# A helical minibinder against a DUF2188 domain-containing protein

The surface this binder covers, on a DUF2188 domain-containing protein from Natrialbaceae, has two parts: a helix rich in glutamate, and a set of strands bearing both polar and nonpolar side chains. All structures and outcomes here come from computational prediction, and none has been tested experimentally.

Target sequence: MPDSDDTEYEWEVMVTADVEHTPRVTADSPDDAEDEAAEYIREEYGATPENVTHETELSDGRHQVCVWAERHFYPTATEATEADALEAAKEEVQREHSVQTSDIRGTSARKIREVPA

Starting binder sequence: SNDEIFLTVFSNQIVSLEGSVRSAETALAAAREAGDKKAAEKALKRLKRAERGLRTAEKRYYDVLRQYEASQ

Predicted complex (target, then binder):
């Protein structure tokens, strides 16, 4: 039926990406700073730290730490197809969180509802 | 089904954040026993952050679960 091709749906898309963070933390050592930074990113974003590297001690005594963490984002999109919803969601995450295409690990969509005509 | 993928991710987040809550609770108790007020304030902030994350993950999990079960 040709008319069913126009139907749009609201999709929730899970976009999984690696995201770089550079928190500045107070700690007694570079090793403690790495632990503190990783825990902060896990708790703040529900993220999974994958690479944690102490970068430098700042003049005020805080430590700058680089944390690469796997994060999940949950944009919604209204599109006729899953493929279009996945692309719209990836573009939104890339724009909103400065994520590059190569950092996206995966996408998965679920249909929430049909959008009335 | 993609609902099951969402449920798995949320379940893993719940387990991880439950661990964060317990870690923060342990740090808070230790700081209070030592009389270290700054450490206690830091641990309490961590606890509240982890608890918020846990509630968010739980809400997402049960929202998807409800829809998944309704579709069976």
């Amino acid at each position: 039926m040709p008319d069913s091709d126009d139907t749009e749906y609201e999709w929730e898309v899970m976009v999984t990406a690696d995201v770089e963070h550079t928190p500045r933390v107070t700690a007694d050592s570079p090793d403690d700073a790495e632990d503190e930074a990783a825990e902060y990113i896990r708790e703040e974003y529900g993220a999974t730290p994958e690479n944690v590297t102490h970068e430098t001690e700042l003049s005020d005594g805080r430590h700058q730490v680089c944390v690469w963490a796997e994060r999940h984002f949950y944009p919604t999109a209204t599109e006729a197809t899953e493929a279009d919803a996945l692309e719209a969601a990836k573009e939104e995450v890339q724009r909103e969180h400065s994520v590059q295409t190569s950092d996206i690990r995966g996408t998965s969509a679920r249909k929430i509802r049909e959008v009335p005509a | 089904s993609n609902d099951e993928i969402f449920l798995t991710v949320f379940s893993n987040q719940i387990v991880s954040l439950e661990g964060s809550v317990r870690s923060a609770e342990t740090a808070l108790a230790a700081a209070r026993e030592a009389g270290d007020k700054k450490a206690a304030e830091k641990a309490l902030k961590r606890l509240k952050r982890a608890e918020r994350g846990l509630r968010t993950a739980e809400k997402r999990y049960y929202d998807v679960l409800r829809q998944y079960e309704a579709s069976q």

The binder meets this surface with two helices. Each mutant is built on, and compared with, the best design so far, called the incumbent.

## Arg46Tyr

Binder Arg46, in the second helix, forms salt bridges with target Glu39 and Glu43. Modeling suggests that, upon Arg46Tyr, the binder loses much of its affinity. Tyrosine merely rests against Glu39, and the binder's hydrogen bonds to the backbone of target Thr26 and Gly46 disappear. A bulky, neutral ring probably suits this acidic site poorly.

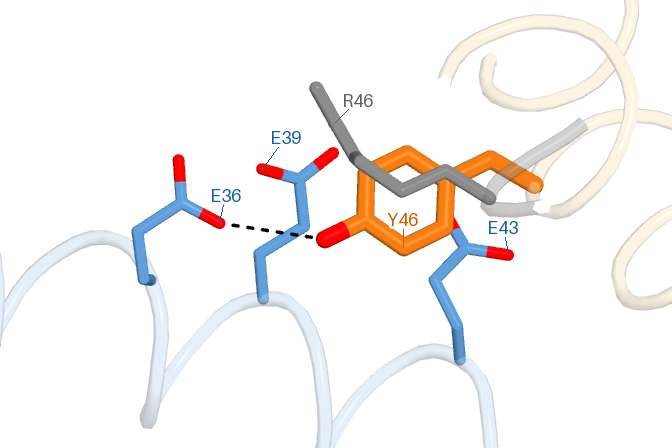
Arg46Tyr beside target Glu36, Glu39 and Glu43, with the old side chain gray, the new one orange and target residues blue. The close-ups each come from a single predicted structure, whose polar contacts are dashed; the text follows the consensus of the predictions, so the two can differ.

## Ile5Leu + Phe10Val + Arg49Lys

In the binder's first helix, Ile5 grazes target Met14 and Ser108, and Phe10 lies against Tyr74. In the second, Arg49 lies along target Tyr40, Glu43 and Glu44, pairing with Glu43. This mutant shows sharply reduced predicted binding. Leu5 meets Met14 and Val10 still reaches Tyr74, but Lys49 engages only Glu44. Its shorter reach may matter, though the three edits cannot be separated.

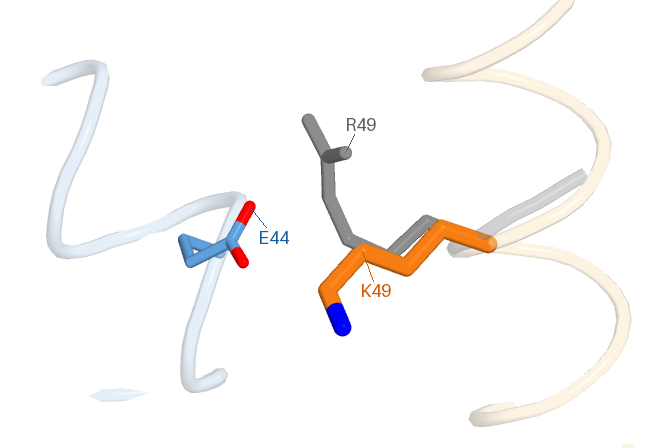
Arg49Lys near target Glu44, with the old binder laid onto the new pose.

## Arg46His

This edit again replaces the binder arginine that pairs with target Glu39 and Glu43. In this binder, Arg46His is predicted to boost binding. Histidine hydrogen-bonds to Glu36 and Glu43 and nestles against the latter, while binder Arg49 gains a salt bridge to Glu44. A compact ring with two polar nitrogens seems to fit between the carboxylates better than a long charged chain. The mutant becomes the incumbent.

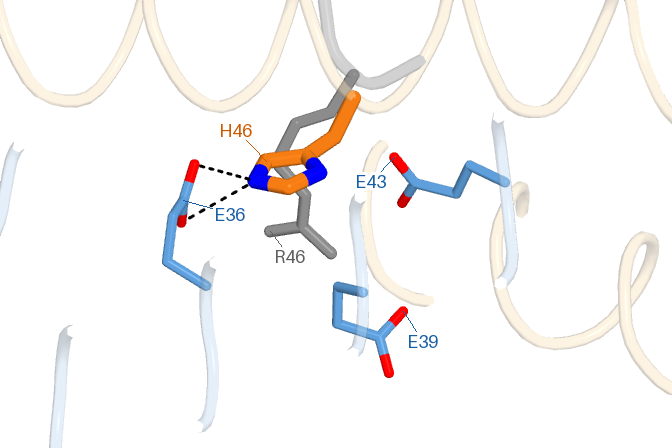
Arg46His with target Glu36, Glu39 and Glu43.

## Arg52Lys

In the new incumbent, Arg52 of the second helix forms a salt bridge with target Glu44. Modeling suggests that, upon Arg52Lys, the binder retains about the same affinity. Lysine makes no lasting contact, so the bridge appears to contribute little. The incumbent stays.

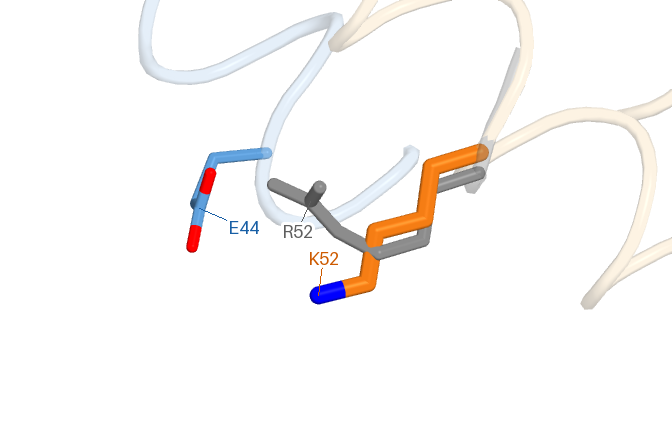
Arg52Lys near target Glu44.

## Ile5Val + Phe6Leu + Ser16Glu

Binder Phe6 sits on the strands, against target Glu12, Val13, Met14, Ser108 and Arg110. Binder Ile5 only brushes Met14 and Ser108, and Ser16 brushes Arg42. The mutant is predicted to bind far more weakly. It has no reliable placement on the target, so new contacts cannot be read. Loss of the aromatic ring is a plausible but unisolated cause.

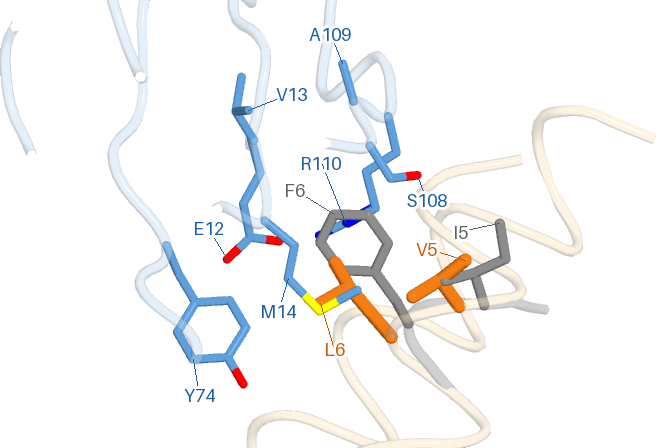
Phe6Leu and Ile5Val, laid onto the earlier design's pose, near target Glu12, Met14, Ser108 and Arg110.

## Asn2Arg + Gly53Glu + Gln67Arg

Near the binder's two ends, Asn2 hydrogen-bonds to target Ser108 and the Ala109 backbone, and Gln67 to Arg110 and the Lys111 backbone. Binder Gly53 lies just within reach of Glu43. Together, these edits greatly reduce predicted binding. Again the model cannot place the binder with confidence. The edits may bring like charges together, arginines near Arg110 and glutamate near Glu43, but this is conjecture.

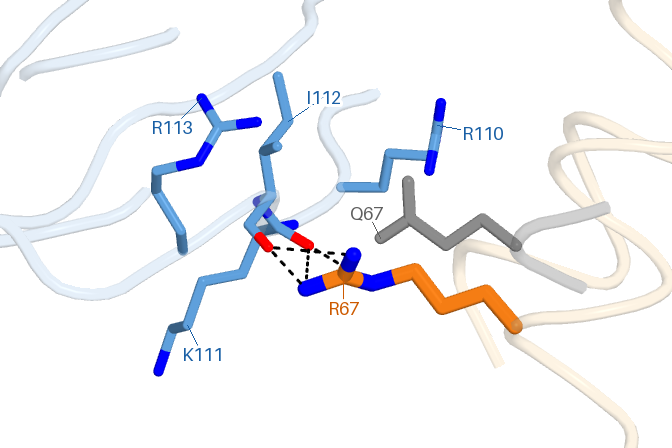
Gln67Arg beside target Arg110, Lys111, Ile112 and Arg113.

## Gln13Arg + Ser20Ala + Lys42Glu

Binder Gln13 hydrogen-bonds to the backbone of target Gly46, Ser20 skims the acidic helix, and Lys42 pairs with Glu36. Modeling suggests that, upon these edits, the binder loses a great deal of affinity. Arg13 touches Gly46 without the hydrogen bond, Ala20 has no stable contact, and Glu42 sits close to the like-charged Glu36. Either the lost bond or repulsion could contribute.

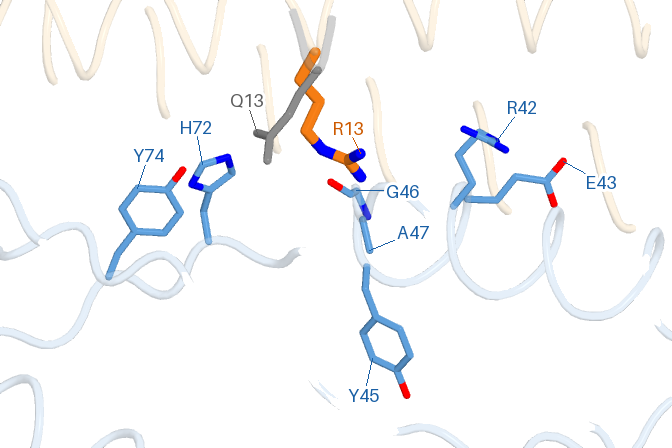
Gln13Arg among target Arg42, Glu43, Gly46, His72 and Tyr74.

## Leu17Asn

Binder Leu17, in the first helix, makes only glancing contact with target Arg42 and Glu43. The Leu17Asn mutant shows much weaker predicted binding. Asparagine finds no partner, and the binder loses both the Gln13 bond to Gly46 and the Arg49 bridge to Glu44. A nonpolar residue here may support its neighbors, and asparagine is also a poor helix former.

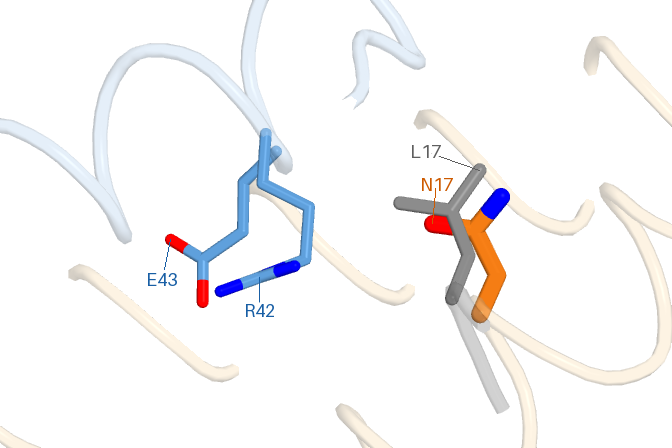
Leu17Asn near target Arg42 and Glu43.

## Val64Thr

Binder Val64, late in the second helix, leans on target Arg110. In this binder, Val64Thr is not expected to alter binding appreciably. Threonine, similar in shape, keeps the contact, while binder Asp3 moves against Arg110 and Gln67 loses its bond to the Lys111 backbone. The site seems to tolerate a hydroxyl, but the edit is not kept.

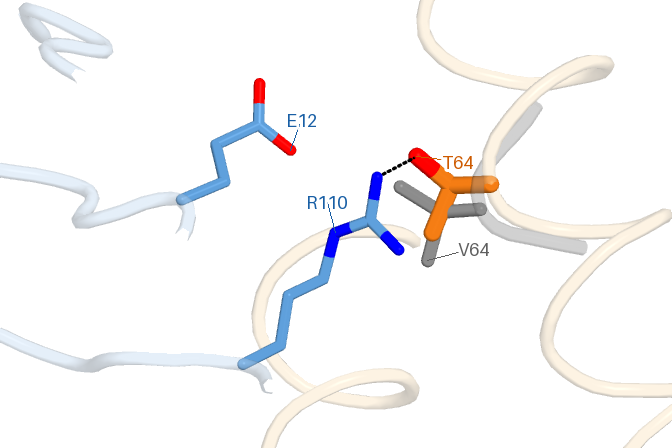
Val64Thr with target Glu12 and Arg110.

## Leu17Phe

This edit enlarges the binder leucine that skirts target Arg42 and Glu43. Modeling suggests that, upon Leu17Phe, affinity stays about level. The ring settles against Glu43 and Gly46 to no evident benefit, and leucine remains. Alongside the asparagine mutant, this suggests that nonpolar character matters more here than added contact.

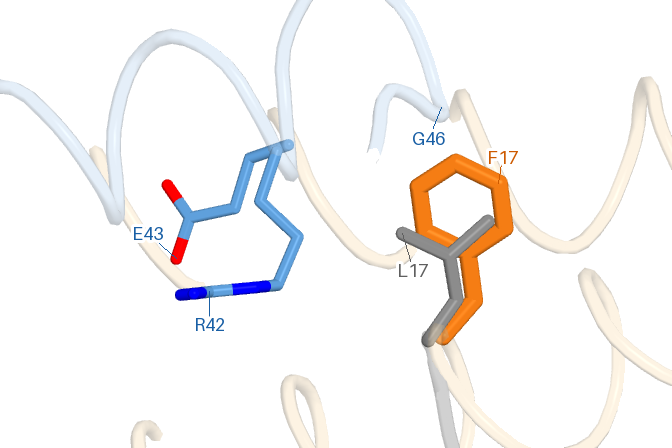
Leu17Phe with target Arg42, Glu43 and Gly46.

## Phe10Met + Lys42Asp + Arg52Tyr

Binder Phe10 touches target Tyr74, while Lys42 and Arg52 pair with Glu36 and Glu44, respectively. The mutant shows essentially unchanged predicted binding. Methionine keeps the Tyr74 contact, and neither Asp42 nor Tyr52 holds onto the target. Both salt bridges look dispensable, which cautions against blaming the earlier loss on removal of Lys42 alone. The incumbent stands.

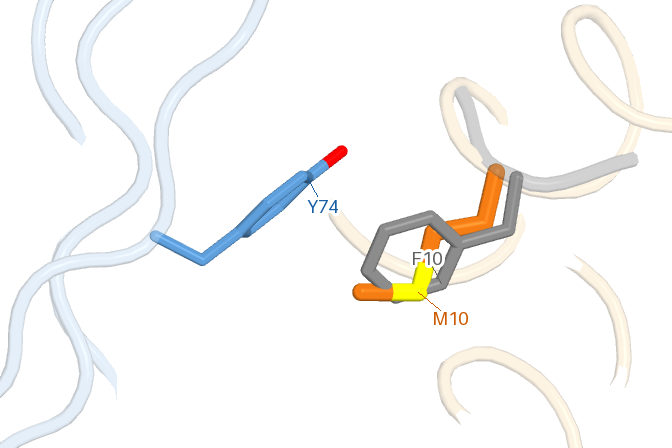
Phe10Met beside target Tyr74.

## Asn2Gln + Ile5Ala + Ser16Gly

Binder Asn2 bonds to target Ser108 and the Ala109 backbone, while Ile5 and Ser16 lie at the fringe of the interface. In this binder, the three edits reduce predicted binding. Gln2 keeps the Ser108 bond but not the backbone one, Ala5 remains marginal, and Gly16 makes no lasting contact. The longer amide may fit less well, or glycine may loosen the helix.

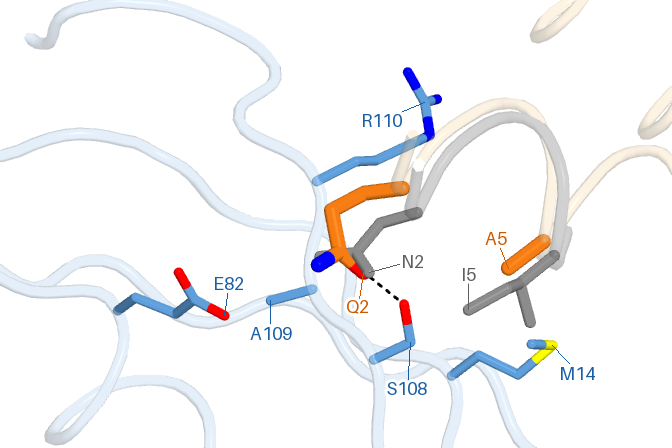
Asn2Gln and Ile5Ala near target Met14, Ser108, Ala109 and Arg110.

## Arg49Tyr

Binder Arg49 stretches over target Tyr40, Glu43 and Glu44, forming salt bridges with both glutamates. Modeling suggests that, upon Arg49Tyr, the binder's affinity falls steeply. Tyrosine only touches Glu43. Since the lysine-bearing mutant also fared poorly, the site probably favors both the charge and the broad reach of arginine.

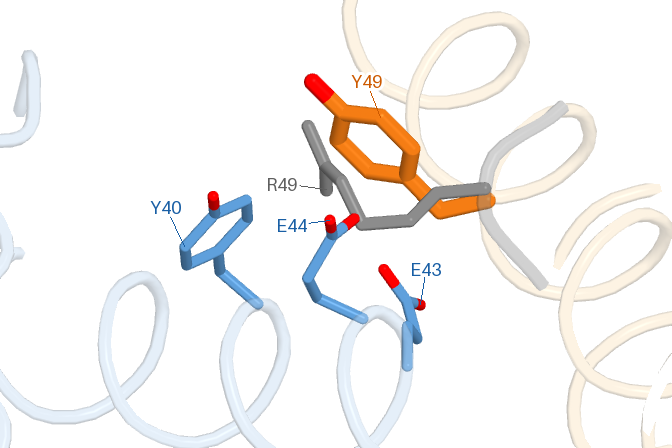
Arg49Tyr with target Tyr40, Glu43 and Glu44.

## Arg52Glu

This edit reverses the charge of the binder arginine paired with target Glu44. The Arg52Glu mutant shows about the same predicted binding. Glutamate makes no persistent contact and presumably can turn toward solvent. The position appears permissive, and the incumbent is retained.

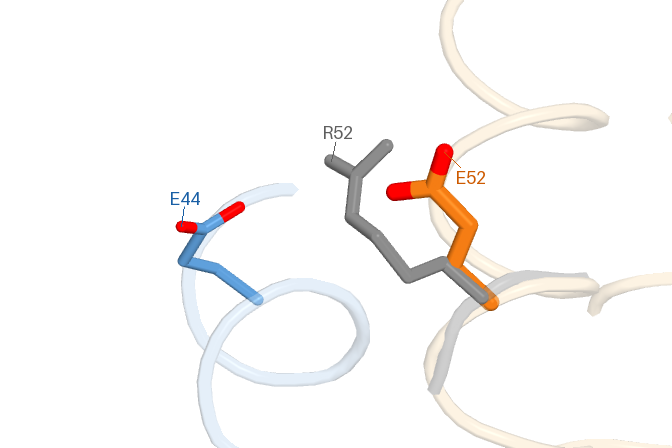
Arg52Glu near target Glu44.

## Phe6Met

Binder Phe6 covers the strand patch formed by target Glu12, Val13, Met14, Ser108 and Arg110. In this binder, Phe6Met is predicted to reduce binding severely. Methionine reaches Met14, Ala109 and Arg110 but leaves the rest, and binder Gln13 loses its bond to Gly46. A slender, flexible chain apparently cannot replace a broad, flat ring.

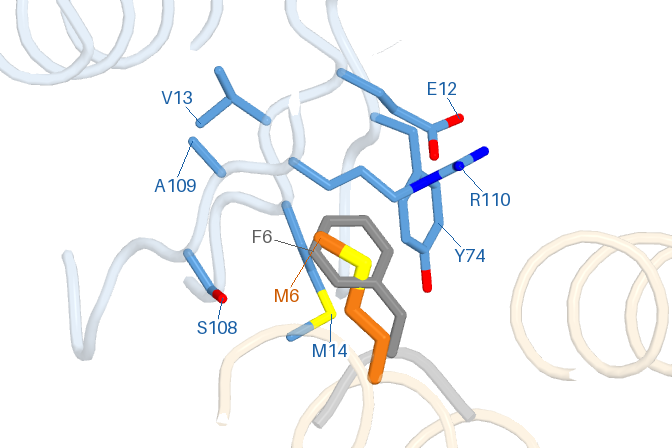
Phe6Met over target Glu12, Val13, Met14, Ser108, Ala109 and Arg110.

## His46Gln

Binder His46 links target Glu36 and Glu43 through hydrogen bonds. Modeling suggests that, upon His46Gln, the binder gives up much of its affinity. Glutamine bonds only to Glu36, and binder Arg49 loses its bridge to Glu44. Tyrosine also let go of Glu43, whereas arginine and histidine hold it, so that interaction is likely important.

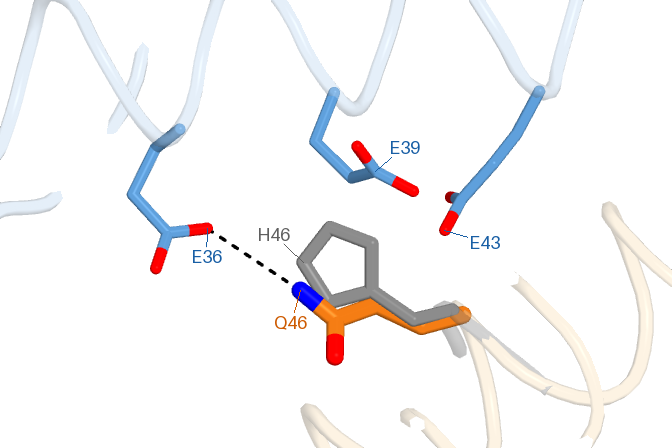
His46Gln with target Glu36, Glu39 and Glu43.

## Asp3Leu + Phe6Trp + Lys45Glu

Binder Asp3 lightly touches target Arg110, Phe6 occupies the strand patch, and Lys45 has no regular partner on the target. This mutant shows improved predicted binding. Leu3 lies against Arg110, and Glu45 stays out of contact. Trp6 keeps the phenylalanine's contacts, extends to Tyr74 and Ala109, and hydrogen-bonds to Ser108. The larger ring is an attractive explanation, although no mutant isolates it. All three edits enter the incumbent.

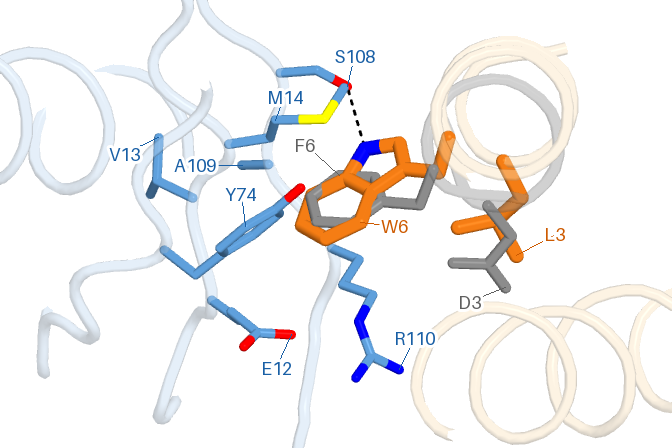
Phe6Trp and Asp3Leu with target Glu12, Met14, Tyr74, Ser108, Ala109 and Arg110.

## The resulting design

The best design overall carries Asp3Leu + Phe6Trp + Lys45Glu + Arg46His. It is predicted to bind far better than the starting binder, with a confidently modeled interface.

Final binder sequence: SNLEIWLTVFSNQIVSLEGSVRSAETALAAAREAGDKKAAEKALEHLKRAERGLRTAEKRYYDVLRQYEASQ

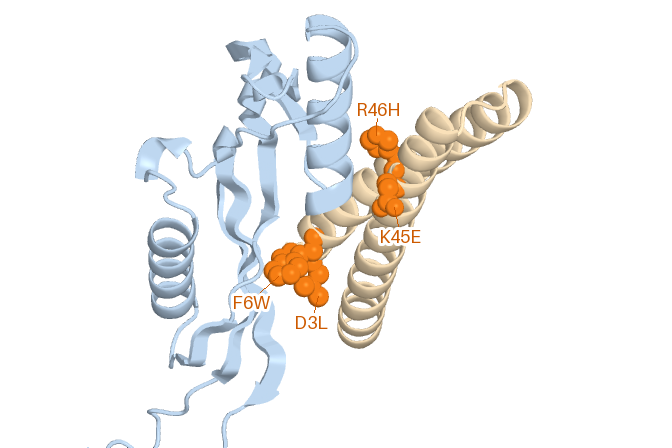
The final complex, with the target pale blue, the binder pale orange and side chains that differ from the start as orange spheres.

## What this target wants from a binder

On the strands, the predictions favor a large aromatic residue at binder position 6, spread across target Met14, Ser108 and Arg110. On the acidic helix, they favor histidine at binder position 46, linking Glu36 and Glu43, and arginine at 49, spanning Tyr40, Glu43 and Glu44. Binder position 17 does best with a nonpolar side chain, despite its modest direct contact.

The binder's amides Asn2, Gln13 and Gln67 bond to the target's backbone and seem worth keeping, though each was changed only alongside other edits. Binder position 52 accepts either charge, 64 accepts threonine, and 10 and 42 show some latitude. The predictions argue against a nonaromatic residue at 6, asparagine at 17, tyrosine or glutamine at 46, and tyrosine at 49.